Designing a minibinder against a bacterial GntR-type protein

How can a small helical binder cover a greasy patch while also satisfying the charges and exposed backbone around it? That was the problem posed by this bacterial HTH gntR-type domain-containing protein, whose site set isoleucine, methionine and alanine beside glutamate and arginine.

Target sequence: MYAQIMEQVIAKVMAGTWKAGAPLPSIRELAAGSRVSVITVKRAYLELERAGVIVTRQGKGSFVAETLDATQTLAAQEFQSQLAGLLEAARKLGLDGRQIIERVEQALSSDPGMSKPMNPDRRKPE

Starting binder, 66 residues: PSAEERFEEEMRISGRVFLIMARYLARAIRRAEGGGEEEREAARRALRKLLSNARHILRKVRRFLQ

Co-folded model of the target and the binder:
């Protein structure tokens, strides 16, 4: 039952009928319109929020997540494209996620032009 | 619940949403095969949204592996 609610919301978001940042119906409005319980709609909205499709603003309701239509700079798009290529190459080598991170860390250590960020997101060795 | 149990639940929820989005994309692609440029652009938009959601999932995986 809540899966139908999730599908309806996702369909509107994917189609662009509800744009990034647009408000969703209130939980009560959607429950009444869909003839399902408020608890069912609340569960659907919670799962959509945890999956990154919507965000909830306390006291203001739920909205389509801005990240679904986020504009990227050309540099960010180039970086994302090259990252996808890295992951494909790693798949061909049979590397798992831990091995990929280890190799990136090794490459960073060998590049004196790459300053370490103040937040070191390091993986423990094997 | 443990950190591993919380992660598994997050992946289950994310996987359900991703599958719904993928089914939408499959239908949009079928419409584009039988349609014109408007249908192809709609399929491209749907694909971009699916990929954005995939990036959200990957961020969760990276945080868990830290």
């Amino acid at each position: 039952m809540y899966a139908q609610i999730m599908e309806q919301v996702i369909a509107k978001v994917m189609a662009g009928t509800w744009k990034a940042g647009a408000p969703l119906p209130s939980i009560r409005e959607l429950a009444a319109g869909s003839r399902v319980s408020v608890i069912t709609v609340k569960r659907a909205y919670l799962e959509l929020e945890r999956a990154g499709v919507i965000v909830t603003r306390q006291g203001k309701g739920s909205f389509v997540a801005e990240t679904l239509d986020a504009t990227q700079t050309l540099a960010a798009q180039e970086f994302q494209s090259q990252l996808a290529g890295l992951l494909e190459a790693a798949r061909k080598l049979g590397l798992d996620g831990r091995q990929i991170i280890e190799r990136v860390e090794q490459a960073l250590s060998s590049d004196p032009g790459m300053s370490k960020p103040m937040n070191p997101d390091r993986r423990k060795p094997e | 619940p443990s950190a591993e149990e919380r992660f598994e639940e997050e992946m289950r929820i994310s996987g359900r949403v991703f599958l719904i989005m993928a089914r939408y994309l499959a239908r949009a692609i079928r419409r584009a095969e039988g349609g014109g440029e408007e249908e192809r652009e709609a399929a491209r938009r749907a694909l971009r949204k699916l990929l954005s959601n995939a990036r959200h999932i990957l961020r969760k995986v990276r945080r868990f592996l830290q």

Every structure here was modelled, and every effect on binding was predicted from those models rather than measured. Each variant was made from, and compared with, the best design so far.

Arg16Tyr, in the binder's first helix, replaced an arginine that lay against target Met6 and formed a salt bridge with Glu47. The variant underperformed in silico. Tyrosine touched target Ala3 and hydrogen-bonded to Glu7, but binder Glu10 lost its pairing with target Arg50. The new contacts probably could not repay two lost salt bridges.

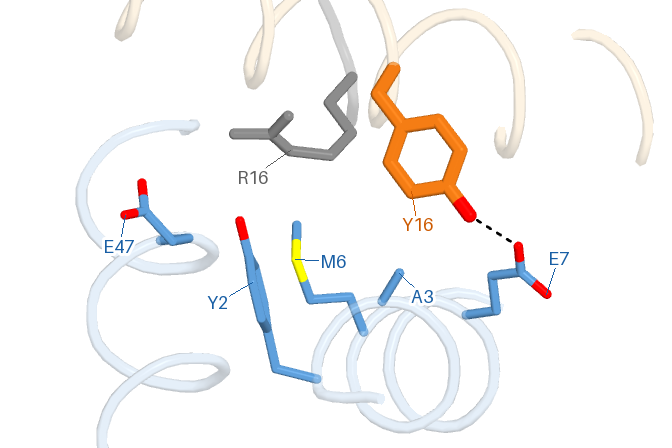
Arg16Tyr, with the old side chain gray, the new one orange, and target residues including Met6, Glu7 and Glu47 blue. Here and below, any dashes link polar atoms that lie close in one sampled model; the text follows the consensus of the predictions, so the two can differ.

Glu9Asp and Glu10Leu changed two acids near target Arg50: the first grazed it, and the second formed a salt bridge with it. The calculation strongly disfavored the pair. No reliable pose emerged, perhaps because leucine could not maintain the bridge.

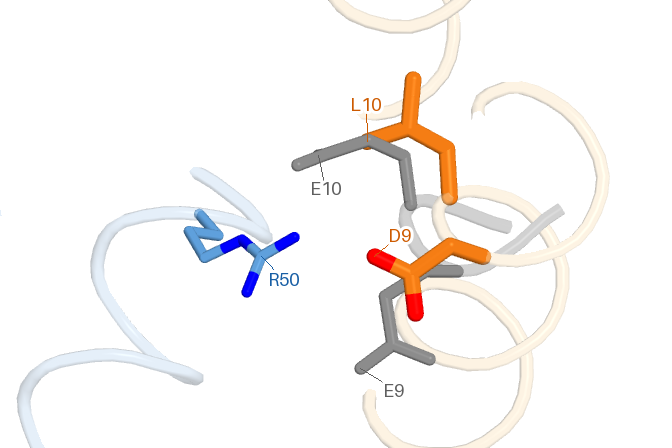
Glu9Asp and Glu10Leu beside target Arg50, laid onto the earlier pose.

Glu9Asp was then combined with His56Phe, at a second-helix position resting on target Ala51 and Gly52. This was predicted to strengthen binding, and both changes were kept. Asp9 formed a salt bridge with target Arg50, while Phe56 covered the histidine's patch with a less polar ring. Either could have supplied the gain.

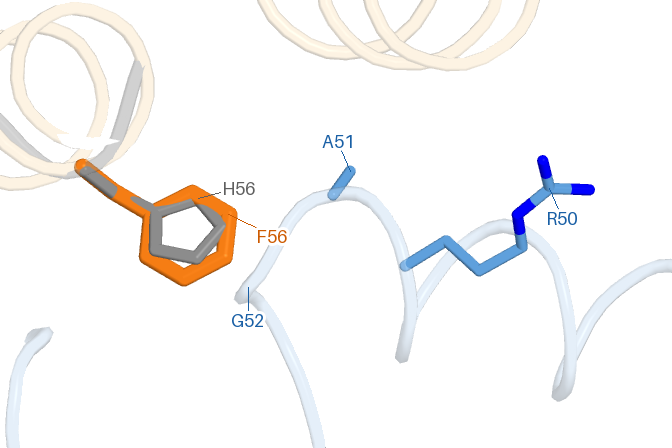
His56Phe near target Arg50, Ala51 and Gly52, with the old binder laid onto the new pose.

Ile13Glu and Arg55Ser replaced an isoleucine lying across target Glu47 and Arg50 and an arginine hydrogen-bonded to target Gln77. The variant underperformed badly in silico. It had no dependable pose; an acid beside target Glu47 may have been repelled, though the lost hydrogen bond could also have mattered.

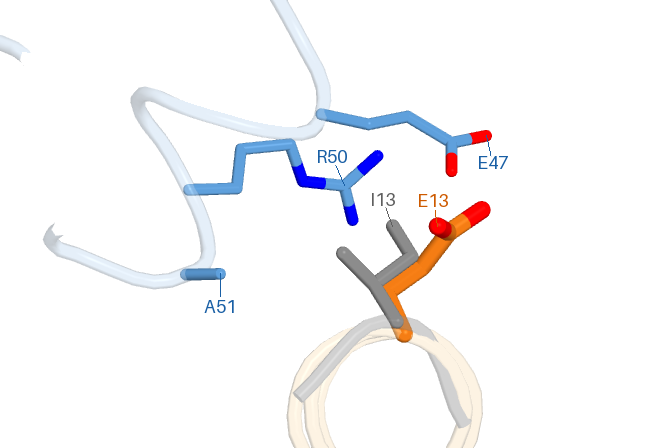
Ile13Glu near target Glu47, Arg50 and Ala51, laid onto the earlier pose.

Glu10Arg and Arg55Tyr altered the partners of target Arg50 and Gln77, respectively. Together they were predicted to weaken binding greatly. The binder could not be placed with confidence. Setting arginine against arginine was a plausible cause, although the tyrosine's share was unknown.

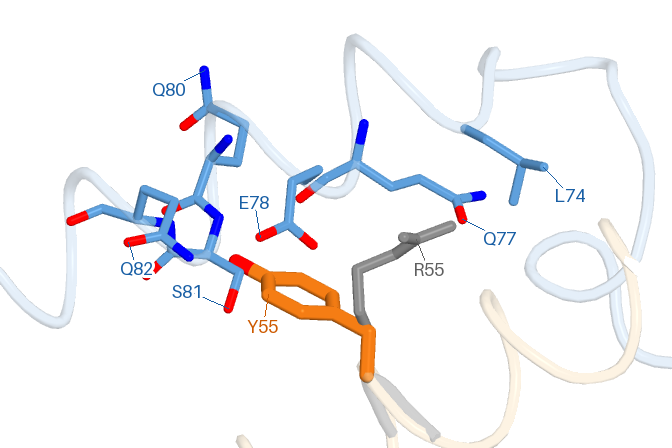
Arg55Tyr near target Leu74, Gln77 and Glu78, laid onto the earlier pose.

Glu10Leu, now alone, changed one of the two acids paired with target Arg50. It was heavily disfavored by the calculation. No convincing pose remained, suggesting that binder Asp9 could not stand in for Glu10.

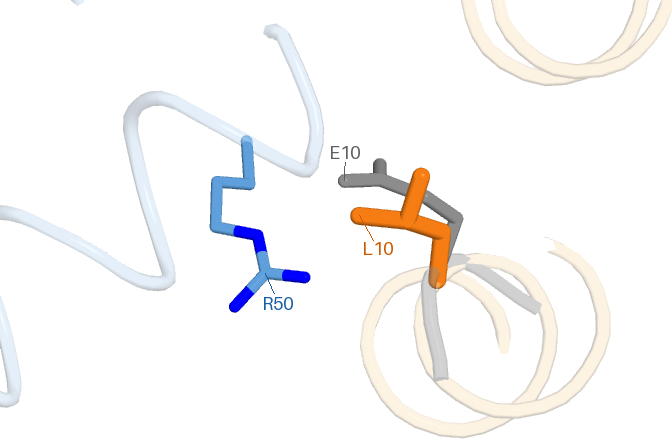
Glu10Leu beside target Arg50, laid onto the earlier pose.

Ser52Ala removed a hydroxyl from a side chain resting against target Leu68. The variant outperformed the best design so far in silico and took its place. Alanine touched both Leu68 and Ala70 of the target, and binder Arg23 gained a salt bridge with target Glu7. A methyl group probably suited these nonpolar neighbors better.

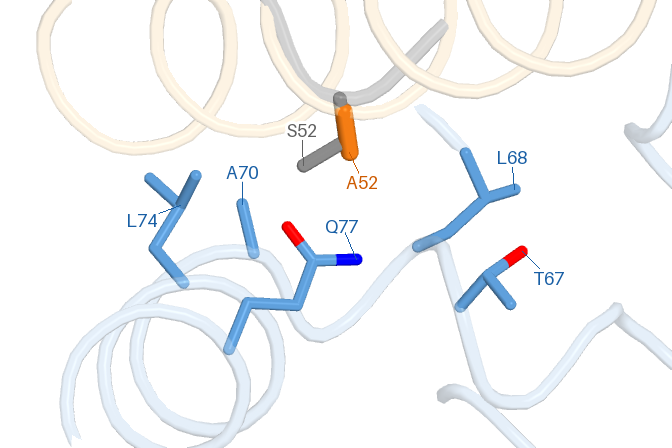
Ser52Ala among target Thr67, Leu68 and Ala70.

Leu50Tyr and Phe56Trp enlarged a residue that grazed target Met14 and the ring covering target Ala51 and Gly52. The calculation disfavored the combination. Tyr50 stayed marginal, while Trp56 also reached target Thr67, and binder Arg55 lost contact with target Leu74. The added bulk may have disturbed the second helix's fit.

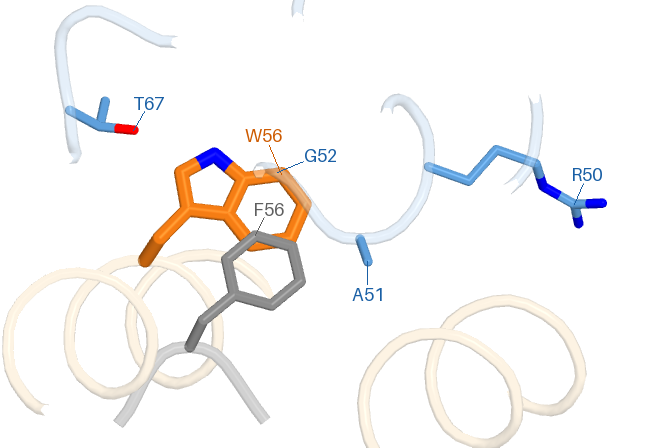
Phe56Trp near target Ala51, Gly52 and Thr67.

Met21Leu changed a residue lying on target Met14, while Ala52Ser restored serine beside target Leu68 and Ala70. Binding was predicted to weaken sharply, and no trustworthy pose was found. Because the same binder with Met21 and Ser52 had docked earlier, leucine was the likely cause, perhaps fitting less well than flexible methionine.

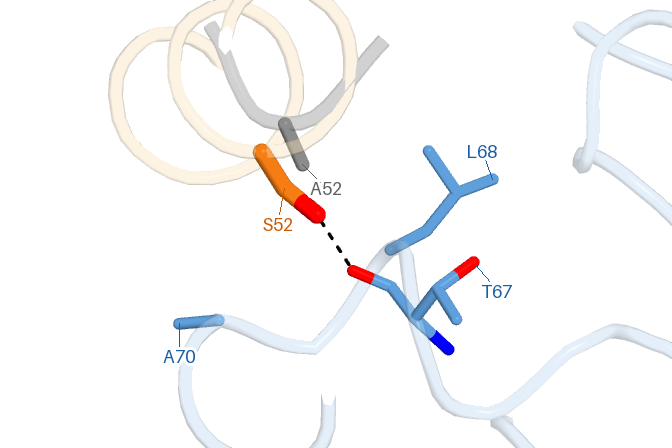
Ala52Ser beside target Thr67, Leu68 and Ala70.

Tyr24Phe and Lys49Trp altered a ring on target Ala11, Met14 and Ala15 and a lysine on target Val13 and Met14. This variant underperformed in silico. Phenylalanine kept the ring's contacts, and tryptophan added target Val64, Ala65 and Thr67, but the binder shifted. Accommodating the indole may have cost more than its contacts returned.

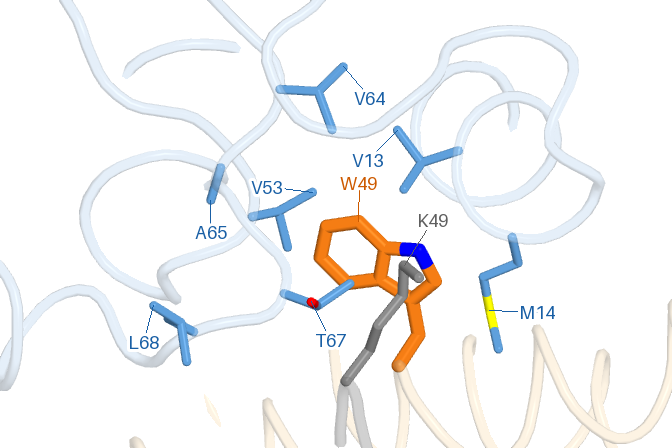
Lys49Trp among target Val13, Met14, Val64, Ala65 and Thr67.

Arg48Thr and Ala52Asn replaced a hydrogen-bond partner of target Thr71 and the alanine on target Leu68 and Ala70. Predicted binding was essentially unchanged, and neither change was kept. Thr48 only brushed target Leu68, whereas Asn52 hydrogen-bonded to the backbone of Leu68 and Ala70. Gains and losses plausibly cancelled.

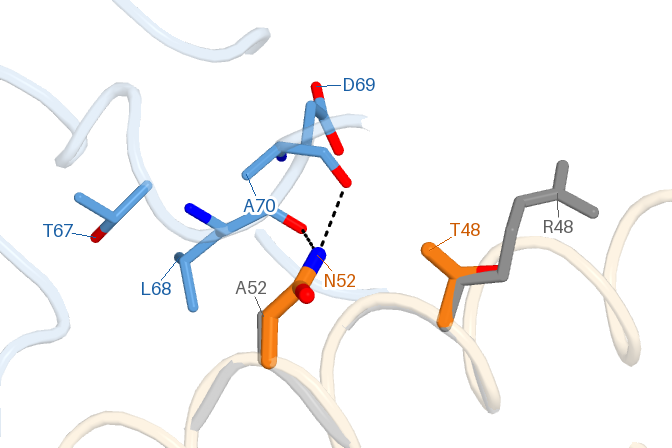
Arg48Thr and Ala52Asn near target Leu68, Asp69 and Ala70, with the old binder laid onto the new pose.

Gly15Leu added a side chain at a first-helix position with no consistent target contact. The calculation strongly disfavored it. Leucine found no steady partner either, and the pose shifted. The contacts did not explain so large an effect.

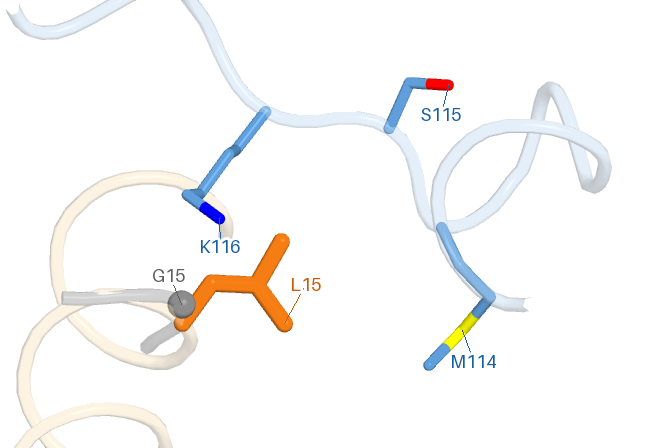
Gly15Leu with target Met114, Ser115 and Lys116, the old binder laid onto the new pose.

Asn53Gln lengthened an amide that hydrogen-bonded to the backbone of target Ala51. It was predicted to weaken binding substantially. The hydrogen bond survived, while elsewhere one salt bridge was lost and another gained. The extra methylene may have strained the fit, but the contacts gave no clear answer.

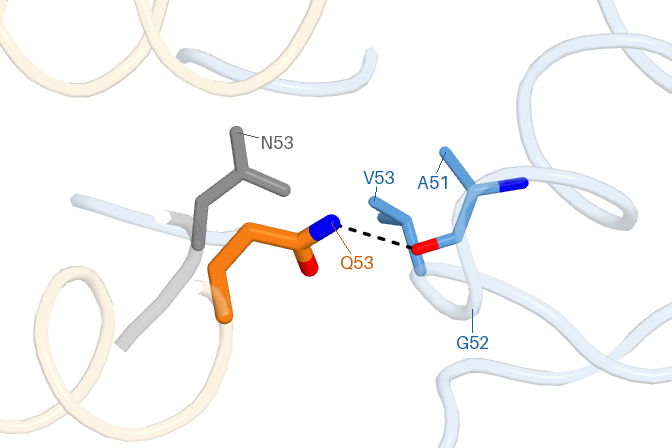
Asn53Gln beside target Ala51, Gly52 and Val53.

Glu10Ile put a branched hydrocarbon in place of the glutamate paired with target Arg50. The variant underperformed by a wide margin in silico. As with leucine and arginine here, no reliable pose emerged, pointing to the missing carboxylate as the common cause.

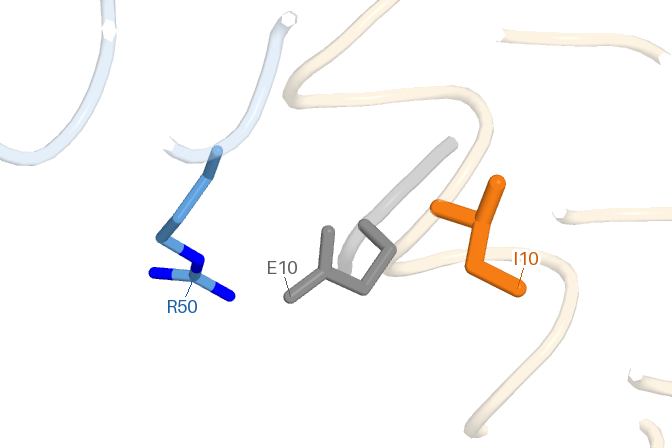
Glu10Ile beside target Arg50, laid onto the earlier pose.

Phe56Gln exchanged the ring over target Ala51 and Gly52 for a flexible amide. This change was severely disfavored by the calculation. The binder's placement became uncertain. Histidine, phenylalanine and tryptophan had all settled there, so the exposed backbone probably suited a flat ring.

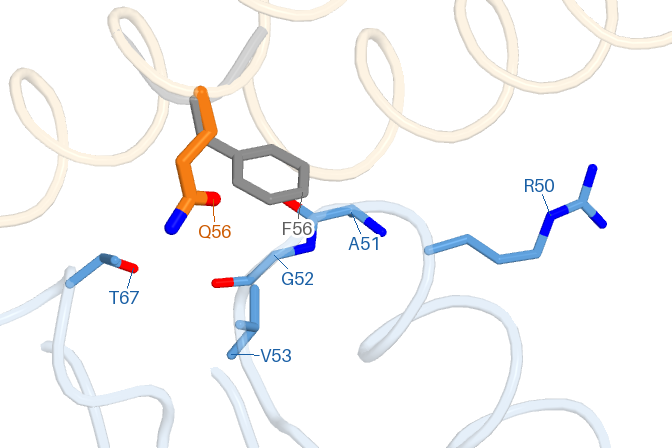
Phe56Gln near target Ala51 and Gly52, laid onto the earlier pose.

Arg16Ile and Arg59Thr replaced two arginines, one now bonded to target Tyr2 and Glu47, the other just reaching target Thr67 and Gln77. The pair was predicted to weaken binding greatly. No dependable pose resulted. Losing the Glu47 salt bridge seemed the likelier cause, consistent with Arg16Tyr.

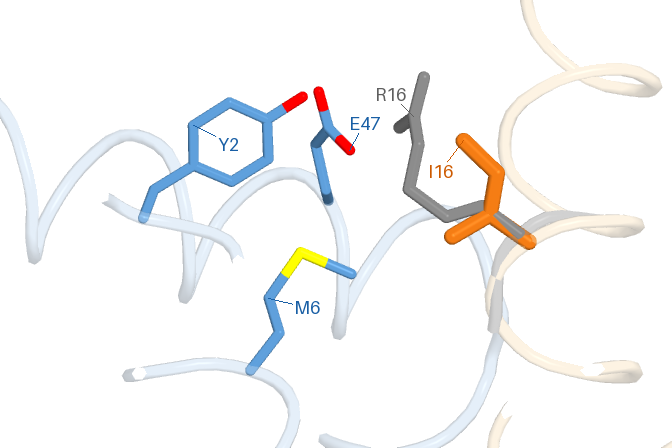
Arg16Ile near target Tyr2, Met6 and Glu47, laid onto the earlier pose.

Lys49Thr and Ala52Gly shortened the lysine on target Val13 and Met14 and removed the methyl on target Leu68 and Ala70. The calculation favored this variant, and both changes were carried forward. Thr49 touched target Met14 and Leu68, while Gly52 made only glancing contact. Binder Val17 gained contact with target Ile10, and binder Arg45 hydrogen-bonded to the backbone of target Ala15, although links to target Glu7 and Leu74 were lost. Smaller residues may have let the helices settle closer, but neither change was tested alone.

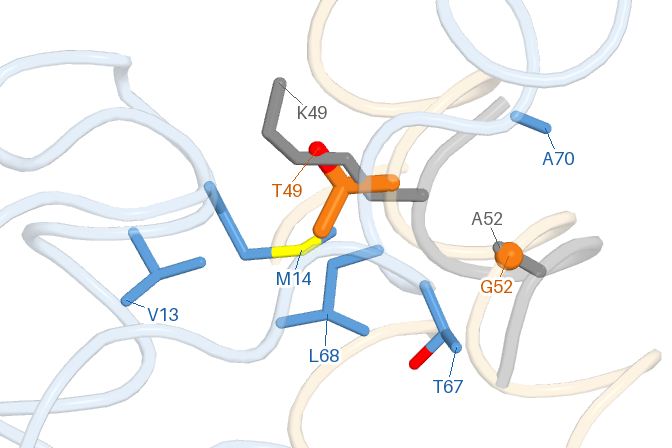
Lys49Thr and Ala52Gly among target Val13, Met14, Leu68 and Ala70.

Thr49Leu enlarged the residue between target Met14 and Leu68. It underperformed in silico. Leucine kept both partners and added target Val13, and further contacts appeared elsewhere. These gains did not explain the result; the space may simply have suited a smaller side chain.

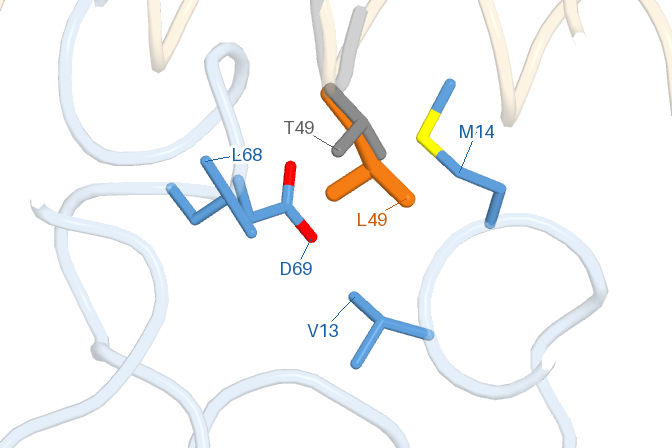
Thr49Leu among target Val13, Met14, Leu68 and Asp69.

The best design overall carried Glu9Asp, Lys49Thr, Ser52Gly and His56Phe. It far outperformed the starting binder in silico, and its interface was modelled with confidence.

Final sequence: PSAEERFEDEMRISGRVFLIMARYLARAIRRAEGGGEEEREAARRALRTLLGNARFILRKVRRFLQ

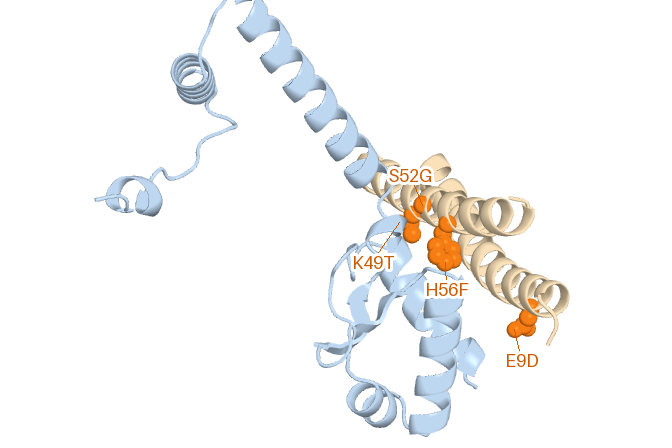
The final complex, with the target pale blue, the binder pale orange and side chains that differ from the start as orange spheres.

On the binder's first helix, the predictions favored complementary charges: Glu10, accompanied by Asp9, facing target Arg50, and Arg16 facing target Glu47. Nonpolar Ile13 lay across those two target side chains, while Val17, Ile20, Met21 and Tyr24 covered the greasy patch around target Ile10 and Met14.

On the second helix, they favored compact residues at 49 and 52 near target Leu68, the short amide of Asn53 at the backbone of target Ala51, and a phenyl ring at 56 over target Ala51 and Gly52. Binder Arg45 and Lys60 added hydrogen bonds to the target backbone. The calculations argued against removing the charges at 10 and 16, placing leucine at 15 or 21, lengthening 53, giving up the ring at 56, or adding bulk at 49 merely to touch more of the target.